# Side-chain edits in an antibody Fv modelled against the KH domain of Era

The target was the KH type-2 domain of the GTPase Era from Fusobacterium nucleatum subsp. nucleatum.

Target sequence: TRDEIPHSVAIEIINVERKEGKKDKFDINIYVERDSQKGIIIGKDGKMLKEIGVEARKEIEELLGEKIYLGLWVKVKD

Starting Fv, with heavy (HC) and light (LC) chains each numbered sequentially: VH: EVKLVESGGGLVKPGGSLKLSCAASGFTFSDYFMSWVRQSPEKRLEWVAEVSTNGKYKYYPDTVTGRFTISRDNAKNILYLEMSSLRSEDTAMYYCTRISGGGGSVGLFSYWGQGTLVTVSA VL: DILLTQSPASLSASVGETVTITCRASENIKNRLAWYQQKQGKSPQLLVYNANKLAEGVPSRFSGSGSDTQFSLKINTLQPEDFGTYYCQHELPFGATFGGGTKLEIK

Computed backbone of the complex, before any changes:
């Protein structure tokens, strides 16, 4: 399932872990074309990536109606 | 120089309330997520609250949800932690921390204050 | 929740020795592990992040290694100022879990 927040970045949900009695864990990959572009998405001290995480977590929790754990990864697209 | 100074700790009875403050300087406070981490008398560390740059989004572990409220005043550069329904297991040194990123991680506690002690005892 | 188990709980060593402490995660956390040093009477300070990257200002005698579920912090040529307690932390986008700590005592 693809999450589109923030609006300037394509986000892909890669992994969902479900365990009875525990919060679901969502791993989100944000793809860039080159390693040098990672810095742009991460931002100073991780601020931009963290903001992307805020929006992603909000959207997923609204969809599911429950709290989740979120993982965030910036990867180079093959 | 980044500086974080906590205050407001003290002795309180179970069921009581306290409000902690953290004065921040040496950086643009409104650019950073901020957090509280506590350390028990047994020296165990536990994250207890995190707040977004504008104060809108707040995050807590289950151990304190509903009892603790993190907030911030970006005009004054102060981080707060309001604690209610305090229990003996909340006894700890409470540290104000700045959240930082590195290498794709956005969950590092790179700067810590000196802490303020909260003792919850009958 | 993901549990971090540190070992040993305490360790004694002489100045000049090399020591290694470990952190085991109950699930694969890839490289999302940080190490902190807490000297007696002080707050924790970040030493290592992403398993093996040194934080700014940290002496090169410190090194981190490992991935997935097994991680180590190595201190070469111990100095008197290295005594204290060391904590590992699972780097989460929101929140954190910490290991129980390893107390390093200098003989």
């Amino acid at each position: 399932t693809r999450d589109e927040i923030p609006h300037s970045v394509a986000i892909e949900i890669i992994n969902v872990e479900r365990k009875e009695g525990k919060k679901d864990k969502f791993d989100i990959n944000i793809y860039v074309e080159r390693d040098s572009q990672k810095g742009i998405i991460i931002g100073k001290d991780g601020k931009m990536l963290k903001e992307i995480g805020v929006e992603a977590r909000k959207e997923i929790e609204e969809l599911l109606g429950e709290k989740i754990y979120l993982g965030l990864w910036v990867k180079v697209k093959d | 120089e980044v500086k974080l100074v906590e205050s407001g700790g003290g002795l309180v009875k179970p069921g009581g309330s306290l409000k902690l403050s953290c004065a921040a300087s040496g950086f643009t406070f409104s650019d950073y997520f901020m957090s509280w981490v506590r350390q028990s008398p047994e020296k165990r560390l536990e994250w207890v609250a995190e707040v977004s740059t504008n104060g809108k989004y707040k995050y807590y572990p289950d151990t304190v949800t509903g009892r603790f409220t993190i907030s911030r005043d970006n005009a004054k550069n102060i981080l707060y932690l309001e604690m209610s329904s305090l229990r003996s297991e909340d006894t700890a040194m409470y540290y104000c921390t700045r959240i930082s990123g590195g290498g794709g991680s956005v969950g590092l506690f790179s700067y810590w204050g000196q802490g303020t002690l909260v003792t919850v005892s009958a | 929740d993901i549990l971090l188990t540190q070992s040993p709980a305490s360790l004694s060593a002489s100045v000049g020795e090399t020591v290694t402490i470990t952190c085991r995660a109950s699930e694969n956390i890839k490289n999302r592990l940080a190490w902190y040093q807490q000297k007696q009477g002080k707050s924790p300070q970040l030493l290592v992040y992403n398993a093996n990257k040194l934080a700014e200002g940290v002496p090169s005698r410190f090194s981190g290694s490992g991935s997935d579920t097994q991680f180590s912090l190595k201190i070469n040529t111990l100095q008197p100022e290295d005594f204290g307690t060391y904590y590992c932390q699972h780097e989460l986008p929101f929140g954190a879990t910490f290991g129980g700590g390893t107390k390093l005592e200098i003989k």

All structures and all judgements of binding below came from computation, not from experiment.

## The heavy chain at the target's Asp45 and Lys50

The first mutant changed HC tyrosine 32 to tryptophan and HC glutamate 50 to leucine. In the starting design, which served as the initial reference, HC Tyr32 hydrogen-bonded to and lay against the target's loop residue Asp45, while HC Glu50 formed a salt bridge with the target's helical Lys50. The mutant was far inferior by the score, and no reliable complex was modelled. Tryptophan lacks the tyrosine hydroxyl and leucine cannot pair with a charge, so either loss may have been responsible.

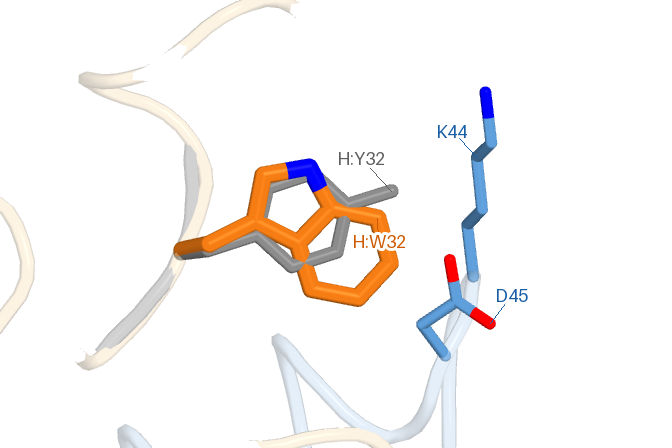
HC tyrosine 32 to tryptophan, overlaid on the reference pose near the target's Lys44 and Asp45, with the old side chain gray, the new one orange and target residues blue. The close-ups each come from a single predicted structure, whose polar contacts are dashed; a bond that most other predictions lack is treated as absent in the text.

## CDR-L3 and the heavy-chain loops along the helix and strand

LC glycine 95 to glutamate placed a side chain at a CDR-L3 position that had made no consistent contact. The edit was predicted to be beneficial, and this mutant became the reference. LC Glu95 formed a salt bridge with the target's helical Arg57 and rested against its strand residue Tyr69. The gain probably came from giving the arginine an acidic partner without sacrificing an existing side chain.

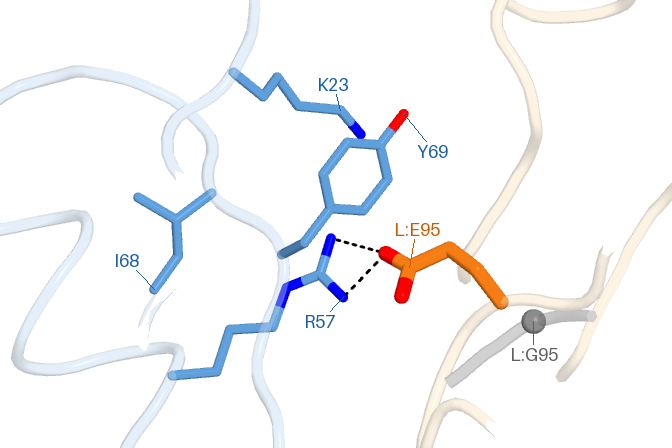
LC glycine 95 to glutamate, with the target's Lys23, Arg57, Ile68 and Tyr69.

The next mutant combined HC valine 106 to proline with LC proline 93 to leucine. HC Val106, in CDR-H3, had contacted the target's Gly46, Leu49 and Lys50, and LC Pro93 had covered the target strand from Leu70 to Leu72. Both had hydrogen-bonded to that lysine through their backbones. A much weaker binder was expected, and its placement was uncertain. Proline may have distorted CDR-H3, or leucine may have crowded the strand.

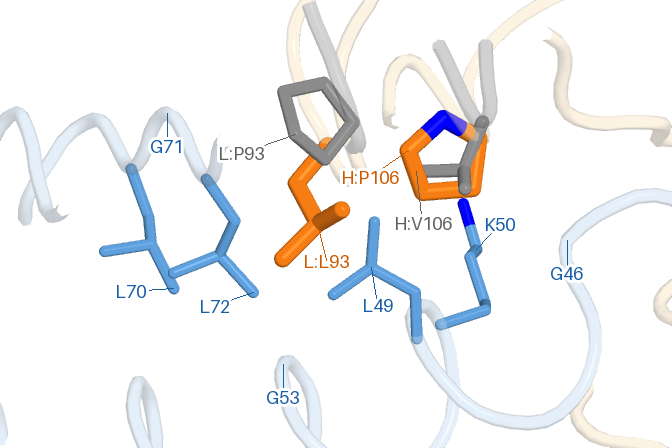
LC proline 93 to leucine and HC valine 106 to proline, with the target's Leu49, Lys50 and Leu70 to Leu72.

HC tyrosine 57 to isoleucine, HC valine 106 to phenylalanine and LC phenylalanine 94 to tryptophan were tested together. All lay along the target's helix, HC Tyr57 against Val54 and Lys58, HC Val106 against Leu49 and Lys50, and LC Phe94 against Lys50, Gly53, Val54 and Arg57. The combination was predicted to be strongly deleterious and gave no dependable pose. The enlarged side chains at HC 106 and LC 94 may have lacked room, although no edit was isolated.

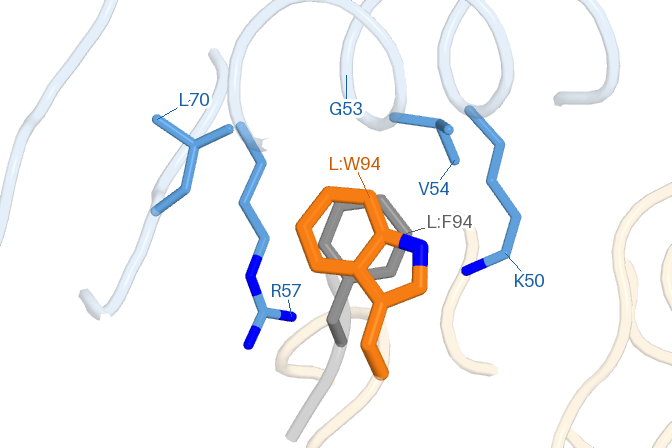
LC phenylalanine 94 to tryptophan, with the target's Lys50, Gly53, Val54, Arg57 and Leu70.

HC tyrosine 57 to aspartate was then paired with LC proline 93 to valine, replacing a ring beside the target's Val54 and Lys58 and another over its Leu70 to Leu72. This mutant was inferior by the score. HC Asp57 still touched the target's Val54 and formed a salt bridge with its Lys58. LC Val93 kept the proline's contacts and, having an amide hydrogen, added a main-chain hydrogen bond to the target's Leu70. Nearby, HC Ile99 left the target's Lys50. The contacts did not clearly explain the decline, though an exposed salt bridge may have been a poor exchange for aromatic packing.

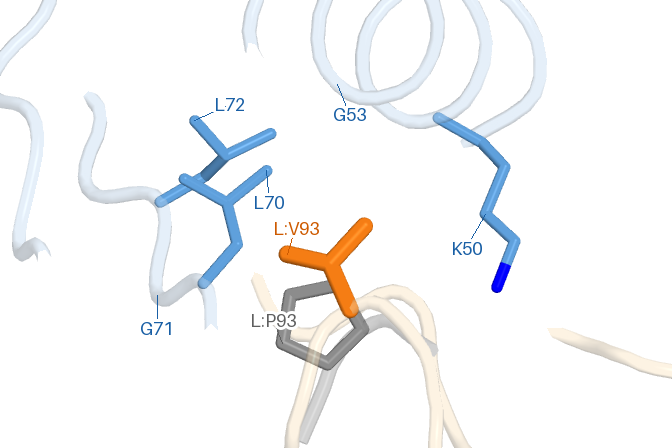
LC proline 93 to valine, with the target's Lys50, Gly53 and Leu70 to Leu72.

## The target's Asp45 loop and Trp73

Another mutant carried HC tyrosine 32 to threonine and HC serine 100 to isoleucine. The tyrosine had hydrogen-bonded to the target's Asp45, which the serine only grazed. It was expected to be a weaker binder than the reference. HC Thr32 made no lasting contact, HC Ile100 settled against the aspartate, and HC Ile99 again left the target's Lys50. Threonine was probably too short to reach, and a hydrocarbon could not replace a hydrogen bond to a carboxylate.

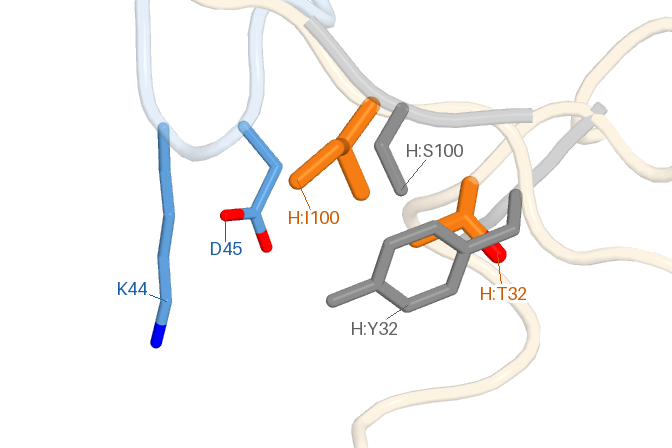
HC tyrosine 32 to threonine and HC serine 100 to isoleucine, with the target's Lys44 and Asp45.

In CDR-L1, LC lysine 30 to asparagine altered a residue lying against the target's strand residue Trp73. The edit was predicted to be neutral, and the reference was retained. LC Asn30 touched the same ring, suggesting that this contact needed neither length nor positive charge.

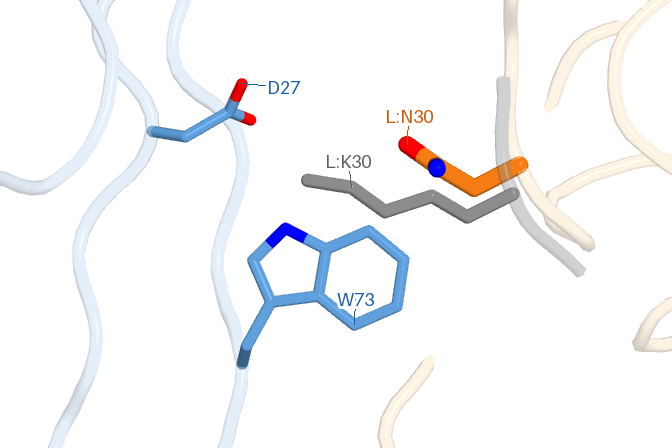
LC lysine 30 to asparagine, with the target's Asp27 and Trp73.

LC asparagine 31 to methionine was made together with LC arginine 32 to isoleucine. LC Asn31 had only brushed the target's Trp73, whereas LC Arg32 lay against it and hydrogen-bonded to the backbone of the target's Leu72. By the score the mutant was far inferior, with no convincing pose. A plausible cause was that the nonpolar side chains could not satisfy the strand's exposed polar groups.

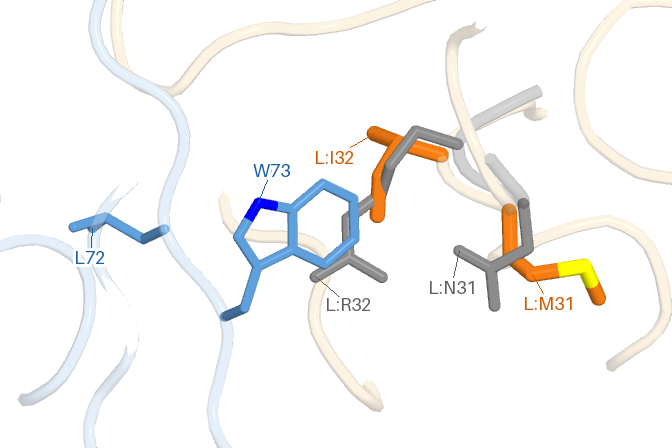
LC arginine 32 to isoleucine and LC asparagine 31 to methionine, with the target's Leu72 and Trp73.

A further mutant joined HC serine 100 to lysine, at the fringe of the target's Asp45, with LC arginine 32 to methionine, at the contact with its Leu72 and Trp73. A much weaker binder was expected, and the Fv could not be placed reliably. Methionine offers a long chain but not arginine's hydrogen-bond donors. The result again pointed to LC Arg32, though each of its replacements had come with another edit.

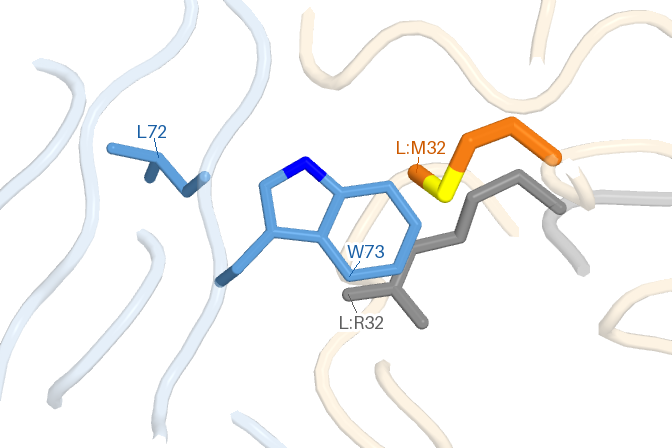
LC arginine 32 to methionine, with the target's Leu72 and Trp73.

## The target's sheet and its margins

The following mutant comprised HC glycine 104 to aspartate, LC lysine 30 to arginine and LC proline 93 to valine. HC Gly104 had skimmed the target's Ile42, Leu49 and Leu72, LC Lys30 had touched its Trp73, and LC Pro93 had covered its Leu70 to Leu72. The mutant was superior by the score and became the reference.

HC Asp104 contacted the target's Ile42 and Val74 and hydrogen-bonded to the latter's backbone. LC Arg30 stayed on the target's Trp73 and formed a salt bridge with its Asp27, while LC Asn31 gained a hydrogen bond to the tryptophan. LC Val93 again bonded to the backbone of the target's Leu70. Added polar contacts along the sheet probably contributed, but the valine had also appeared in an inferior mutant, and no single edit could be credited.

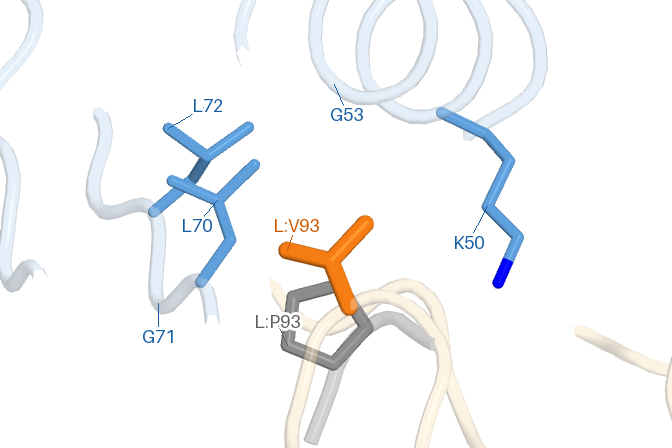
LC proline 93 to valine, with the target's Lys50, Gly53 and Leu70 to Leu72.

LC glutamate 27 to arginine was next combined with LC leucine 92 to phenylalanine. LC Glu27 had paired with the target's Lys19 but sat near its like-charged Glu17, and LC Leu92 had touched its Tyr69. This mutant was expected to be a stronger binder and replaced the reference. LC Arg27 formed a salt bridge with the target's Glu17 and lay along its Lys25, at the price of approaching its Lys19. LC Phe92 spread across the target's Lys25, Tyr69 and Leu70, and LC Glu95 gained a salt bridge with its Lys23. Because the charge reversal exchanged one repulsion for another, broader packing may have mattered as much as charge.

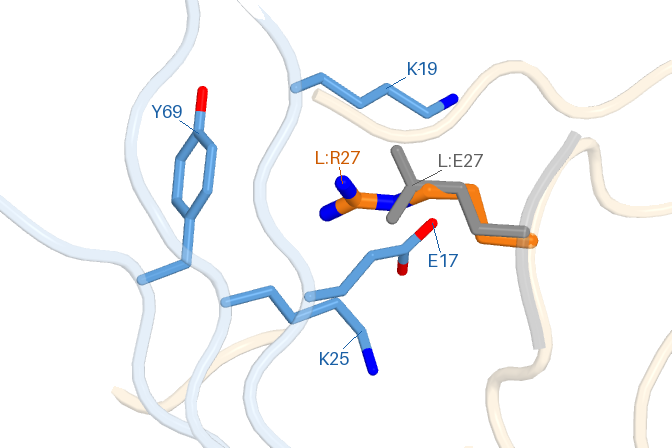
LC glutamate 27 to arginine, with the target's Glu17, Lys19, Lys25 and Tyr69.

HC glycine 103 to aspartate changed a CDR-H3 residue in marginal contact with the target's Ile42. The prediction was neutral, so the edit was not kept. HC Asp103 did form a salt bridge with the target's Lys38, but at the rim such a pair may barely repay the cost of displacing water.

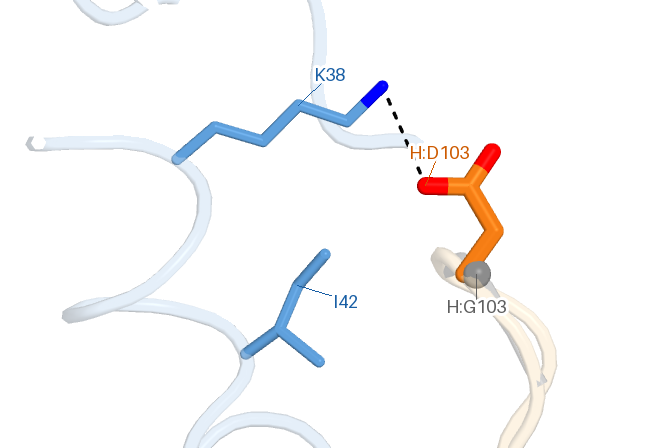
HC glycine 103 to aspartate, with the target's Lys38 and Ile42.

## The target's helix and the Trp73 patch

HC aspartate 31 to glutamate, HC glycine 101 to lysine and LC phenylalanine 94 to tryptophan made up the next mutant. HC Asp31 had paired with the target's Lys47, HC Gly101 had bonded main chain to main chain with its Asp45, and LC Phe94 had rested on its Val54 and Arg57. Together the edits were predicted to be strongly deleterious, and no trustworthy pose emerged. Lysine may have disturbed a backbone shape that depended on glycine, or tryptophan may again have been too bulky.

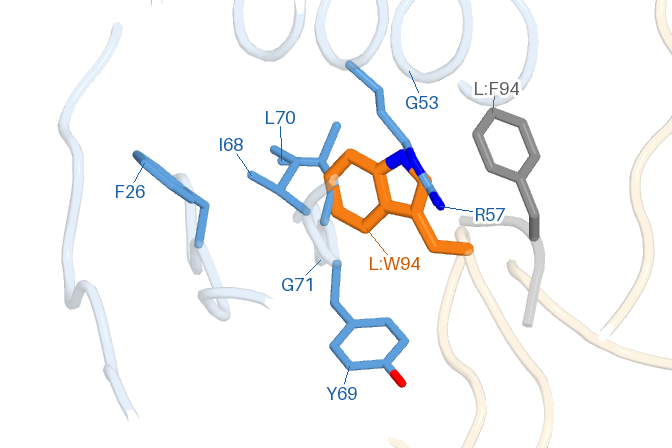
LC phenylalanine 94 to tryptophan, overlaid on the reference pose near the target's Gly53, Arg57, Tyr69 and Leu70.

LC arginine 30 to methionine was paired with LC asparagine 31 to isoleucine. LC Arg30 had lain against the target's Trp73, close to its like-charged Lys75, and LC Asn31 had hydrogen-bonded to the tryptophan. The score placed this mutant far below the reference. Both new side chains touched the target's Trp73, and LC Met30 also touched its Asp27, but the hydrogen bond disappeared. HC Arg98 also lost a salt bridge with the target's Asp45, and HC Asp104 its packing on the target's Val74. Since asparagine had been tolerated at LC 30, lost polarity seemed a likelier cause than lost charge.

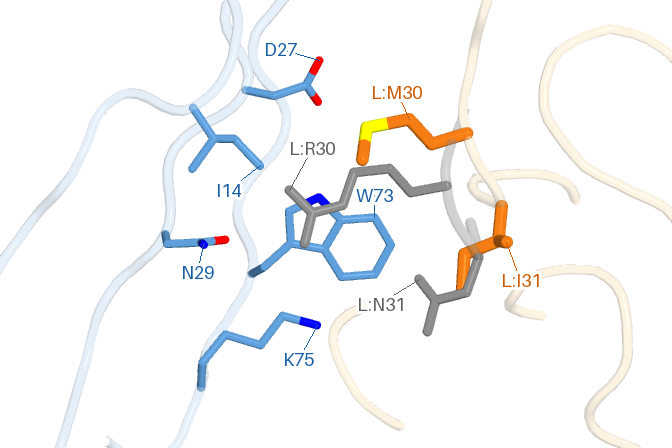
LC arginine 30 to methionine and LC asparagine 31 to isoleucine, with the target's Asp27, Trp73 and Lys75.

LC asparagine 31 to aspartate and LC phenylalanine 94 to valine changed the hydrogen-bonding partner of the target's Trp73 and the ring against its Val54 and Arg57. The mutant was expected to be a stronger binder and became the reference. LC Asp31 preserved the hydrogen bond, and LC Val94 kept only the contact with the target's Arg57. The target's Val54 now met LC Val93 and no longer touched HC Tyr57. A carboxylate may have been the better acceptor, or the smaller valine may have let CDR-L3 settle against the helix.

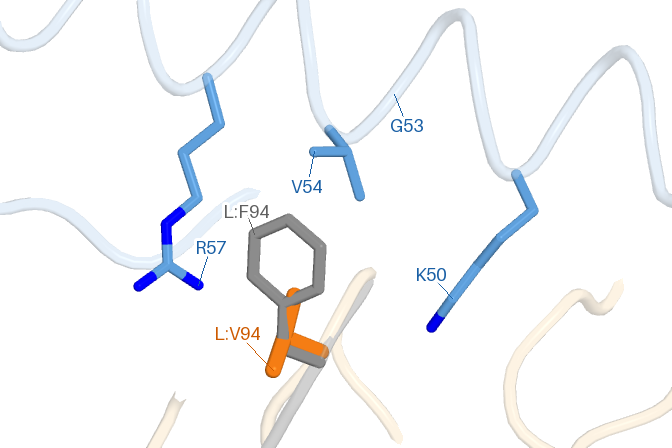
LC phenylalanine 94 to valine, with the target's Lys50, Gly53, Val54 and Arg57.

## What the target asked of a binder

This last mutant was the best overall, far superior to the starting design by the score, with a confidently predicted interface. It carried HC Asp104 and LC Arg27, Arg30, Asp31, Phe92, Val93, Val94 and Glu95.

Final sequence: VH: EVKLVESGGGLVKPGGSLKLSCAASGFTFSDYFMSWVRQSPEKRLEWVAEVSTNGKYKYYPDTVTGRFTISRDNAKNILYLEMSSLRSEDTAMYYCTRISGGGDSVGLFSYWGQGTLVTVSA VL: DILLTQSPASLSASVGETVTITCRASRNIRDRLAWYQQKQGKSPQLLVYNANKLAEGVPSRFSGSGSDTQFSLKINTLQPEDFGTYYCQHEFVVEATFGGGTKLEIK

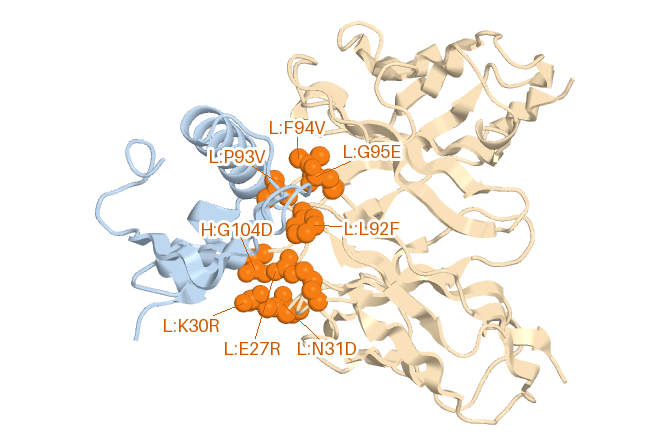
The final complex, with the target pale blue, the binder pale orange and side chains differing from the start as orange spheres.

Along the target's helix, the predictions favored acidic partners: HC Asp31 for Lys47, HC Glu50 for Lys50 and LC Glu95 for Arg57, the last being the only gain traced to a single edit. Nonpolar packing came from HC Phe33, HC Tyr57 and compact valines at HC 106, LC 93 and LC 94. The target's Asp45 was held by HC Tyr32, HC Arg98 and the backbone of HC Gly101.

On the target's sheet, the favored designs bonded to exposed backbone, through LC Val93 at Leu70, LC Arg32 at Leu72 and HC Asp104 at Val74. They also set an aromatic ring at LC 92 against the target's Tyr69, arginines at LC 27 and 30 near its Glu17 and Asp27, and a polar acceptor at LC 31 beside its Trp73.

Although the evidence came from combined edits, the predictions argued against nonpolar residues at LC 30 to 32 or HC 50, tryptophan at LC 94, and replacing HC Tyr32, Gly101 or Val106. An extra salt bridge at the rim was not in itself enough to improve predicted binding.